The target, a VOC family protein from Alphaproteobacteria, has the sequence: MSKIYHIAVKVPDVDKAKVFYKNLFGFEELKQSKVRDHTSCHLTDGVIDLAIIQYDSEDSPEAGLSGAGPCIHHFGVEVTDLESSHKQLKEMGCEILSKPGILPIKFRSPFGVVAEISPTGYFDTKHKNG

The starting binder, a nanobody, has the sequence: QVQLQESGGGLVQPGGSLRLSCSASGSVRFFGRMGWYRQALGKQRELVANILIYGDTEYIDSVKGRFTISRDNAKNMVYLQMNSLKPEDTAVYFCNAETVKDEDDETGYEYWGQGTQVTVSS

Structure prediction before any mutation:
Amino acid sequence: MSKIYHIAVKVPDVDKAKVFYKNLFGFEELKQSKVRDHTSCHLTDGVIDLAIIQYDSEDSPEAGLSGAGPCIHHFGVEVTDLESSHKQLKEMGCEILSKPGILPIKFRSPFGVVAEISPTGYFDTKHKNG
Amino acid sequence: QVQLQESGGGLVQPGGSLRLSCSASGSVRFFGRMGWYRQALGKQRELVANILIYGDTEYIDSVKGRFTISRDNAKNMVYLQMNSLKPEDTAVYFCNAETVKDEDDETGYEYWGQGTQVTVSS
């Protein structure tokens, strides 16, 4: 059975949002990085990777995939057979959003919801919460 | 950081078979592409086969139908099953791997093994 391990939320200010979630819920920070047009901070409860994403602007390529303004941007599923799942996405009418060879594989369902698939173990949350 | 180690090379008669293996050790958990290159004496290194983490494969024309590439993502292993070997397949075979790219880091780093000799002669 595939499992949800990742949720990404879009926020206006990643540094403020991460402090909010860390203070309110005690989430542990895994990492923060800046790539091209967005800053991502990954928090965890020991099971789920919660990515807090600040795009440089709403004009950034992926900023508007799930609408304007702050939102749940997408969720991610670890699958046991990445090749089979990738083929099923195409067969079931999903739009593949990721460039070839990039993980996670981001897609839009036929009903418009953005999600990702990745191989088992892609989200490394265990060693932070003992 | 990453070491690629080939095994399975050797001397074989025409029409014979060999299975090459390559293990990746080190800090990298996922390779977006793994593959095999070969270099015959006095020639340039050429691609033999690639396999993507999604499962897609690519082969040069001269080995299609004779060679099969596969990978074990859990063990970070890539394999090349070589059947119906010919003298022109004689070369040093190199394992090659490129790290997976992701949304937070589109840089891919490429690694090479030291090579294993395959010799096809009667």

Residues are numbered sequentially along each chain, not by an antibody scheme. All structures and binding effects described here come from prediction rather than measurement.

In the starting complex, the binder's CDR1 lies against target P119, G121 and Y122. CDR2 reaches target L82 and H86, on a helix, and the nearby stretch from G101 to I105. CDR3 runs along target L103 and extends acidic side chains toward R36, S40, H42 and K106. Each design is built on, and compared with, the best binder so far, called the parent sequence.

## Design 1: F30H and E106I

Binding with F30H and E106I is predicted to worsen. In the parent sequence, binder F30 rests against target P119, G121 and Y122, and binder E106 forms a salt bridge with target R36. Histidine is more polar than phenylalanine, and isoleucine cannot pair with a charge. Either could matter, but the variant cannot be placed reliably on the target.

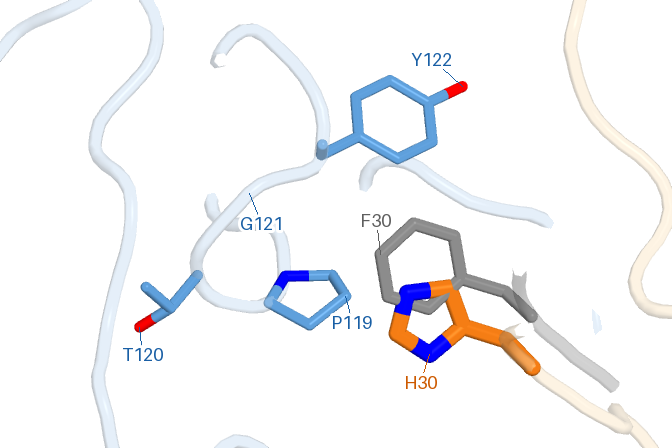
F30H near target P119, G121 and Y122, with the old side chain gray, the new one orange and target residues blue. Here and below, any dashes link polar atoms that lie close in one sampled model; the text goes by what most predictions agree on, which may be fewer bonds.

## Design 2: V100Q

Carrying V100Q, the binder is improved in predicted binding. Valine in this CDR3 position offers only nonpolar contact with target L103. Glutamine keeps that contact and hydrogen-bonds to the backbone of target G101, suggesting that the loop's exposed backbone rewards a polar partner. V100Q enters the parent sequence.

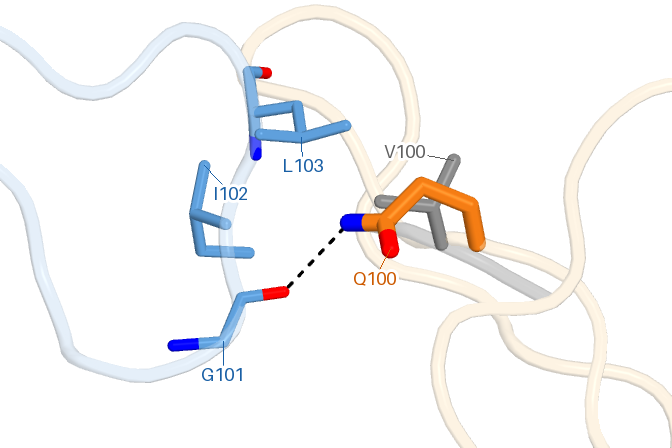
V100Q beside target G101, I102 and L103.

## Design 3: I53F, Y54Q and E103Q

The I53F, Y54Q and E103Q variant seems, by prediction, to bind less strongly than the parent sequence. Binder F53 adds contact with target P119, but Q54 gives up the tyrosine's contacts with target G101 and L103 and its hydrogen bond to the I102 backbone. Binder Q103 escapes the like charges of target E62 and E116 while losing a salt bridge to K106. The three effects cannot be separated.

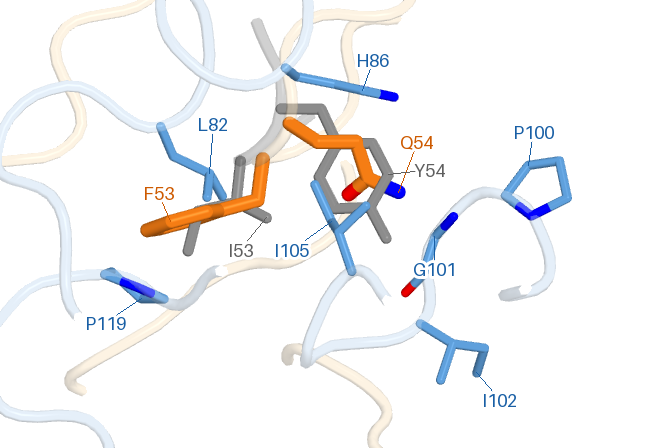
Y54Q and I53F among target L82, H86, G101, I102, I105 and P119.

## Design 4: K101W and E106W

Bearing K101W and E106W, the binder is predicted to bind much less strongly. In the parent sequence, both CDR3 residues touch target I102; K101 also bonds backbone to backbone with target L103, and E106 now pairs with target K99. Two bulky rings may crowd this loop, although no dependable model of the complex emerges to show it.

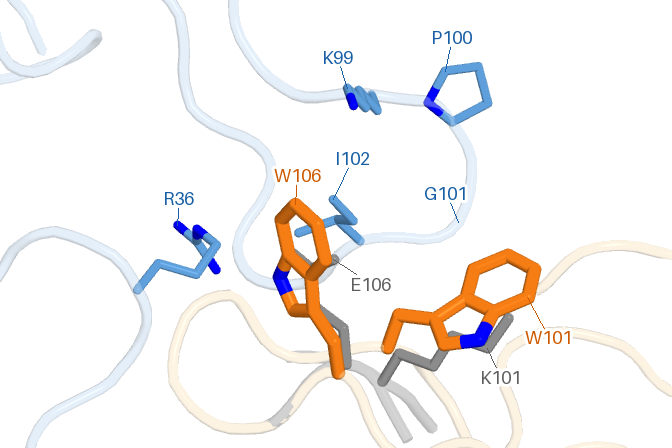
K101W and E106W near target R36, K99 and I102.

## Design 5: F30W

F30W is expected to leave binding about as it is. Tryptophan covers the same target residues as phenylalanine, P119, G121 and Y122. This CDR1 position apparently has room for a larger ring but gains nothing from it, and the parent sequence keeps F30.

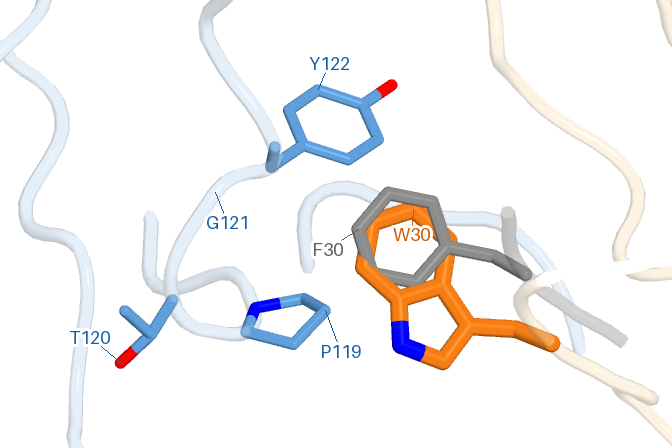
F30W against target P119, G121 and Y122.

## Design 6: I53Y

With I53Y, predicted binding worsens. The CDR2 isoleucine touches target L82 and L103, whereas tyrosine trades L103 for P119. Binder E103 also loses its backbone hydrogen bond to target L103. A branched aliphatic side chain probably fits between the two leucines better than a long, flat ring.

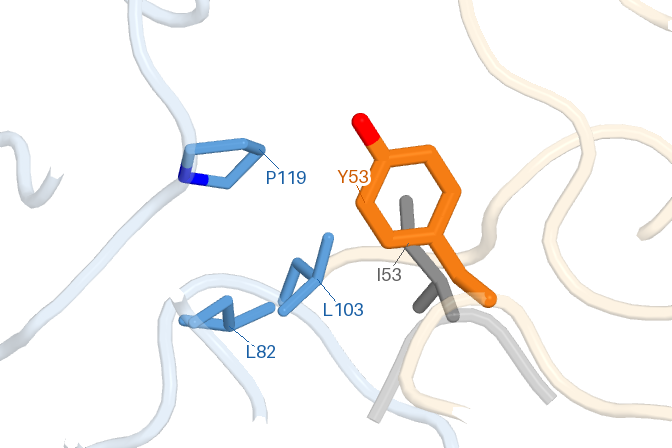
I53Y with target L82, L103 and P119.

## Design 7: S27N and I53V

Carrying S27N and I53V, the binder is impaired in predicted binding. Binder position 27 has no lasting contact with the target before or after, and V53 still reaches target L82 and L103. Valine, one carbon smaller, may fill the space less well, but the contacts do not settle which mutation is responsible.

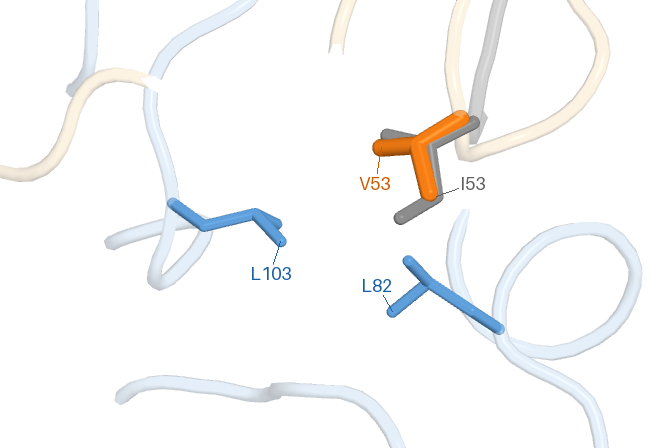
I53V beside target L82 and L103.

## Design 8: Y54H, D102L and E103R

The Y54H, D102L and E103R variant appears in prediction to bind far less strongly, and its position on the target is uncertain. Histidine shortens a side chain that spans from target H86 to the I102 backbone. Binder D102 only grazes the target, but arginine at binder position 103 puts a positive charge where glutamate paired with target K106. Any of these changes could contribute.

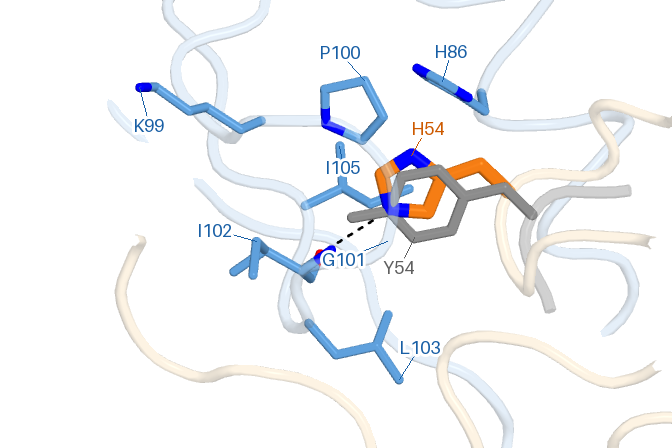
Y54H near target H86, G101, I102, L103 and I105.

## Design 9: S27D, Y54H and G55Y

Bearing S27D, Y54H and G55Y, the binder is expected to bind far more weakly. No trustworthy bound arrangement is found. Besides replacing binder Y54 and adding a charge to CDR1, the design puts a large ring where glycine just brushes target E83. Y54H is common to this design and the previous one, which casts suspicion on it without isolating it.

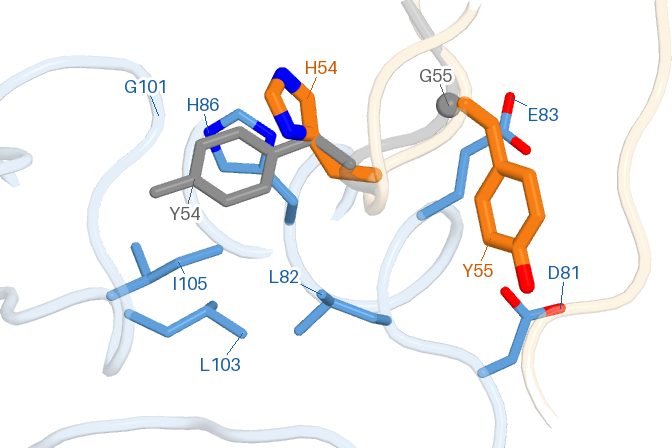
Y54H and G55Y near target L82, E83 and H86, with the variant laid onto the parent's pose.

## Design 10: F30Y, Y54L and G55T

F30Y, Y54L and G55T together are expected to weaken binding. Leucine is hydrophobic but cannot reproduce binder Y54's hydrogen bond to the target backbone. The other mutations add a hydroxyl to the ring beside target P119 and a branched side chain near target E83. The modelled complex is too uncertain to apportion the loss.

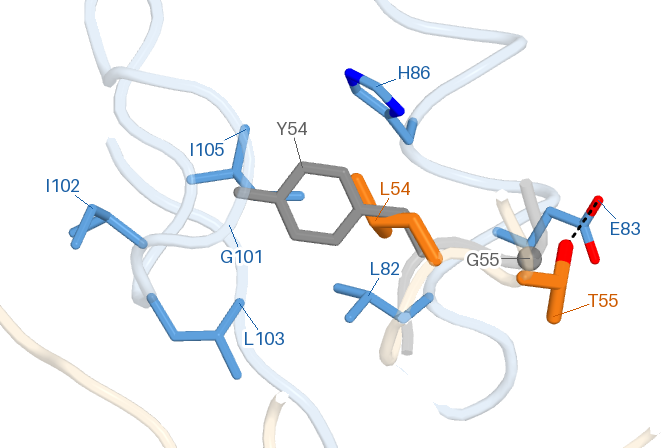
Y54L and G55T near target L82, E83, H86 and I102.

## Design 11: G108T

Computed binding improves with G108T. Neither residue at this CDR3 position makes a persistent target contact, so the contacts offer no direct explanation. Threonine allows fewer backbone conformations than glycine and may steady the loop; elsewhere, binder D102 settles against target Y122. G108T is carried forward.

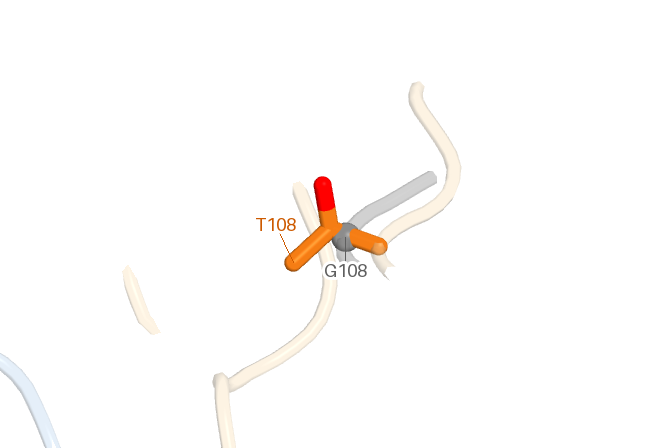
G108T, with no target residue close enough to be drawn.

## Design 12: R29K and E103S

Carrying R29K and E103S, the binder is improved in modelled binding. Binder K29 keeps arginine's hydrogen bond to the target G101-distal loop at the G121 backbone, but not the one to Y122. Binder S103 touches target Y122, and glutamate's salt bridge to K106 disappears along with its proximity to E62 and E116. Binder L52 also comes to rest on target P100 and G101. Relief of repulsion may help, though neither mutation is tested alone. Both join the parent sequence.

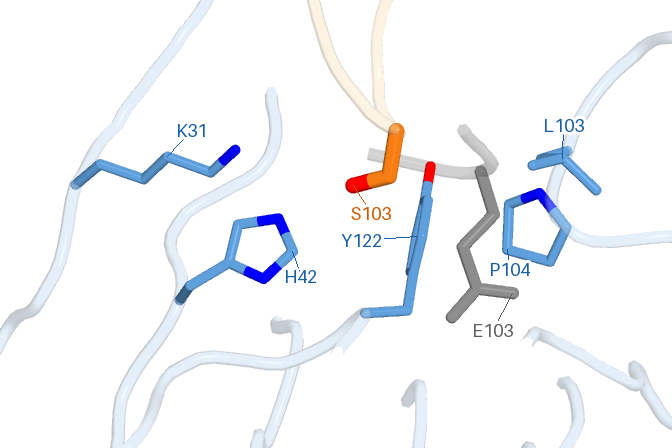
E103S near target K31, L103, P104 and Y122, with the old binder laid onto the new pose.

## Design 13: G32L and Q100V

The G32L and Q100V variant is predicted to bind much less strongly than the parent sequence. Binder Q100 now hydrogen-bonds to the backbone of target L103, which valine cannot do with its side chain. Binder L32 presses against target G101, while binder L52 loses both P100 and G101, suggesting that the added bulk displaces this loop.

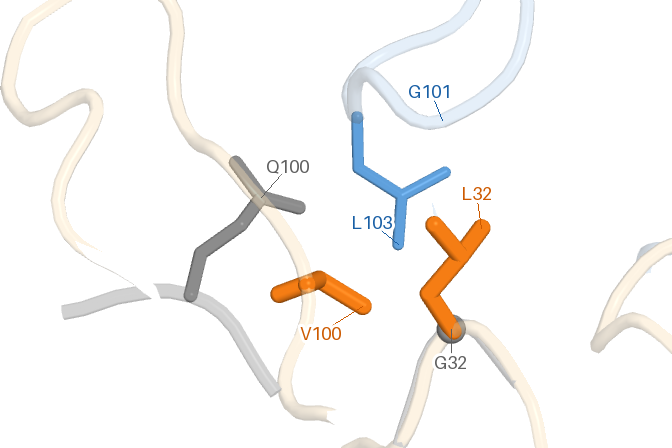
Q100V and G32L beside target G101 and L103, with the old binder laid onto the new pose.

## Design 14: G55Q, E106D and Y109E

Bearing G55Q, E106D and Y109E, the binder is predicted to bind more strongly. Binder Q55 makes fuller contact with target E83 than glycine does. Binder E106 lies near the like charge of target E62, whereas the shorter D106 forms a salt bridge with target K99. Binder position 109 stays out of steady contact. Better charge pairing is a plausible cause, but the gain belongs to the set, and all three are kept.

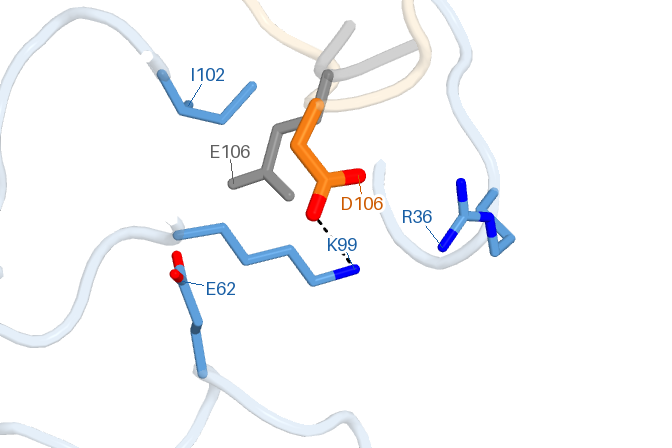
E106D among target R36, E62, K99 and I102.

## Design 15: Y54F

Y54F is expected to weaken binding greatly. The mutation removes only a hydroxyl, and the ring still lies against target L82, H86 and I105. However, the hydrogen bond to the target backbone, at G101 in this parent sequence, is lost, and neighboring binder L52 and I53 lose contacts too. The hydroxyl probably anchors CDR2 to the loop, consistent with the predicted losses in every other design that replaces Y54.

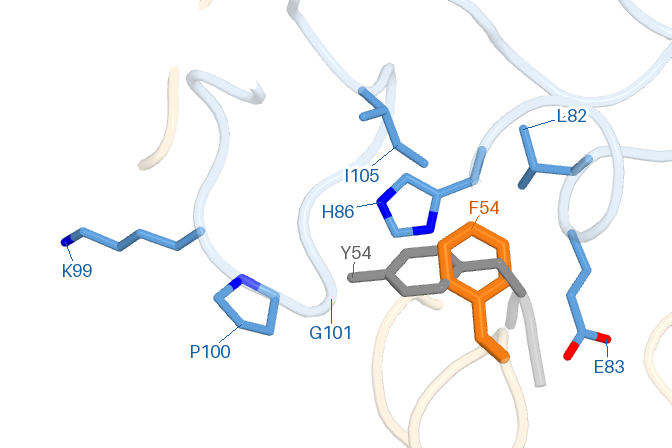
Y54F among target L82, E83, H86, G101 and I105.

## Design 16: G32T, Q100F and D104N

With G32T, Q100F and D104N, predicted binding worsens sharply. Binder F100 keeps contact with target I102 but lacks glutamine's hydrogen bond. Neutral N104 loses aspartate's salt bridge to target K31 and hydrogen bond to H42, and only skims that strand surface. Binder T32 adds bulk against target G101. The lost polar interactions could explain the result, though their shares are unknown.

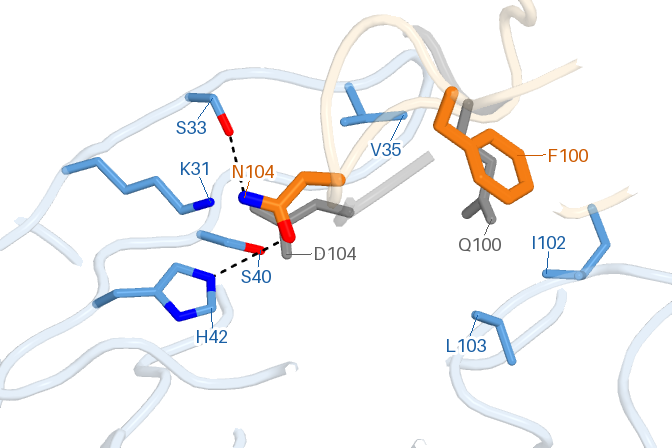
D104N and Q100F near target K31, S40, H42, I102 and L103.

## Design 17: Q100V

Carrying Q100V alone, the binder is impaired in predicted binding. Valine touches target I102 and L103, yet the hydrogen bond to the L103 backbone is gone. This mirrors design 2 and supports a polar side chain here. The loss is smaller than in design 13, hinting that G32L adds a cost, although the parent sequences differ.

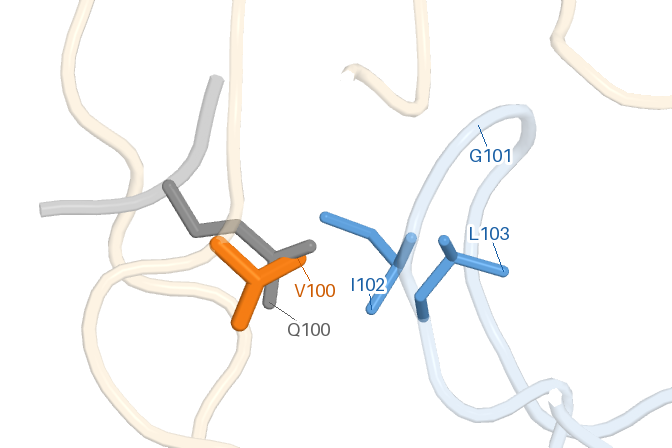
Q100V beside target G101, I102 and L103.

## The resulting binder

Design 14 is the best overall, with a confidently modelled interface and far better predicted binding than the start. It carries R29K, G55Q, V100Q, E103S, E106D, G108T and Y109E.

Its sequence is: QVQLQESGGGLVQPGGSLRLSCSASGSVKFFGRMGWYRQALGKQRELVANILIYQDTEYIDSVKGRFTISRDNAKNMVYLQMNSLKPEDTAVYFCNAETQKDSDDDTTEEYWGQGTQVTVSS

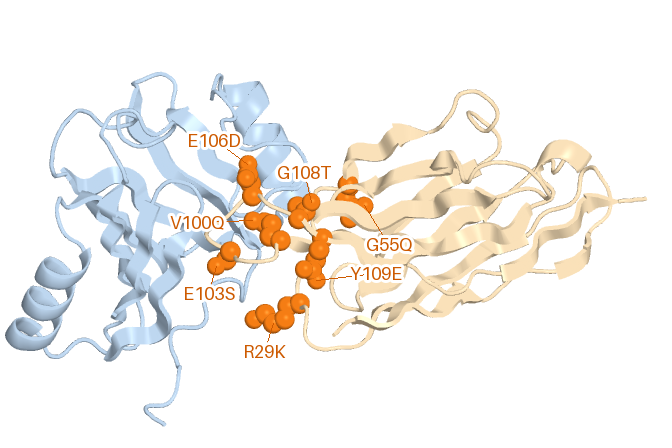
The final complex, with the target pale blue, the binder pale orange and side chains that differ from the start as orange spheres.

## What the target wants

The predictions favor side chains that hydrogen-bond to the target's G101–L103 backbone: tyrosine at binder position 54 and glutamine at 100. Nonpolar contact alone does not replace either. Around them, they favor isoleucine at binder position 53, against target L82 and L103, and phenylalanine or tryptophan at 30, over target P119 and Y122. Threonine at binder position 108 appears to help indirectly.

Evidence from combined mutations is less certain. It favors aspartates at binder positions 104 and 106, facing target K31 and K99, a small neutral residue at 103 and glutamine at 55. The predictions argue against losing the Y54 hydroxyl or placing a ring at 53 and, more tentatively, against enlarging binder G32 or putting bulky aromatics at binder positions 101 and 106.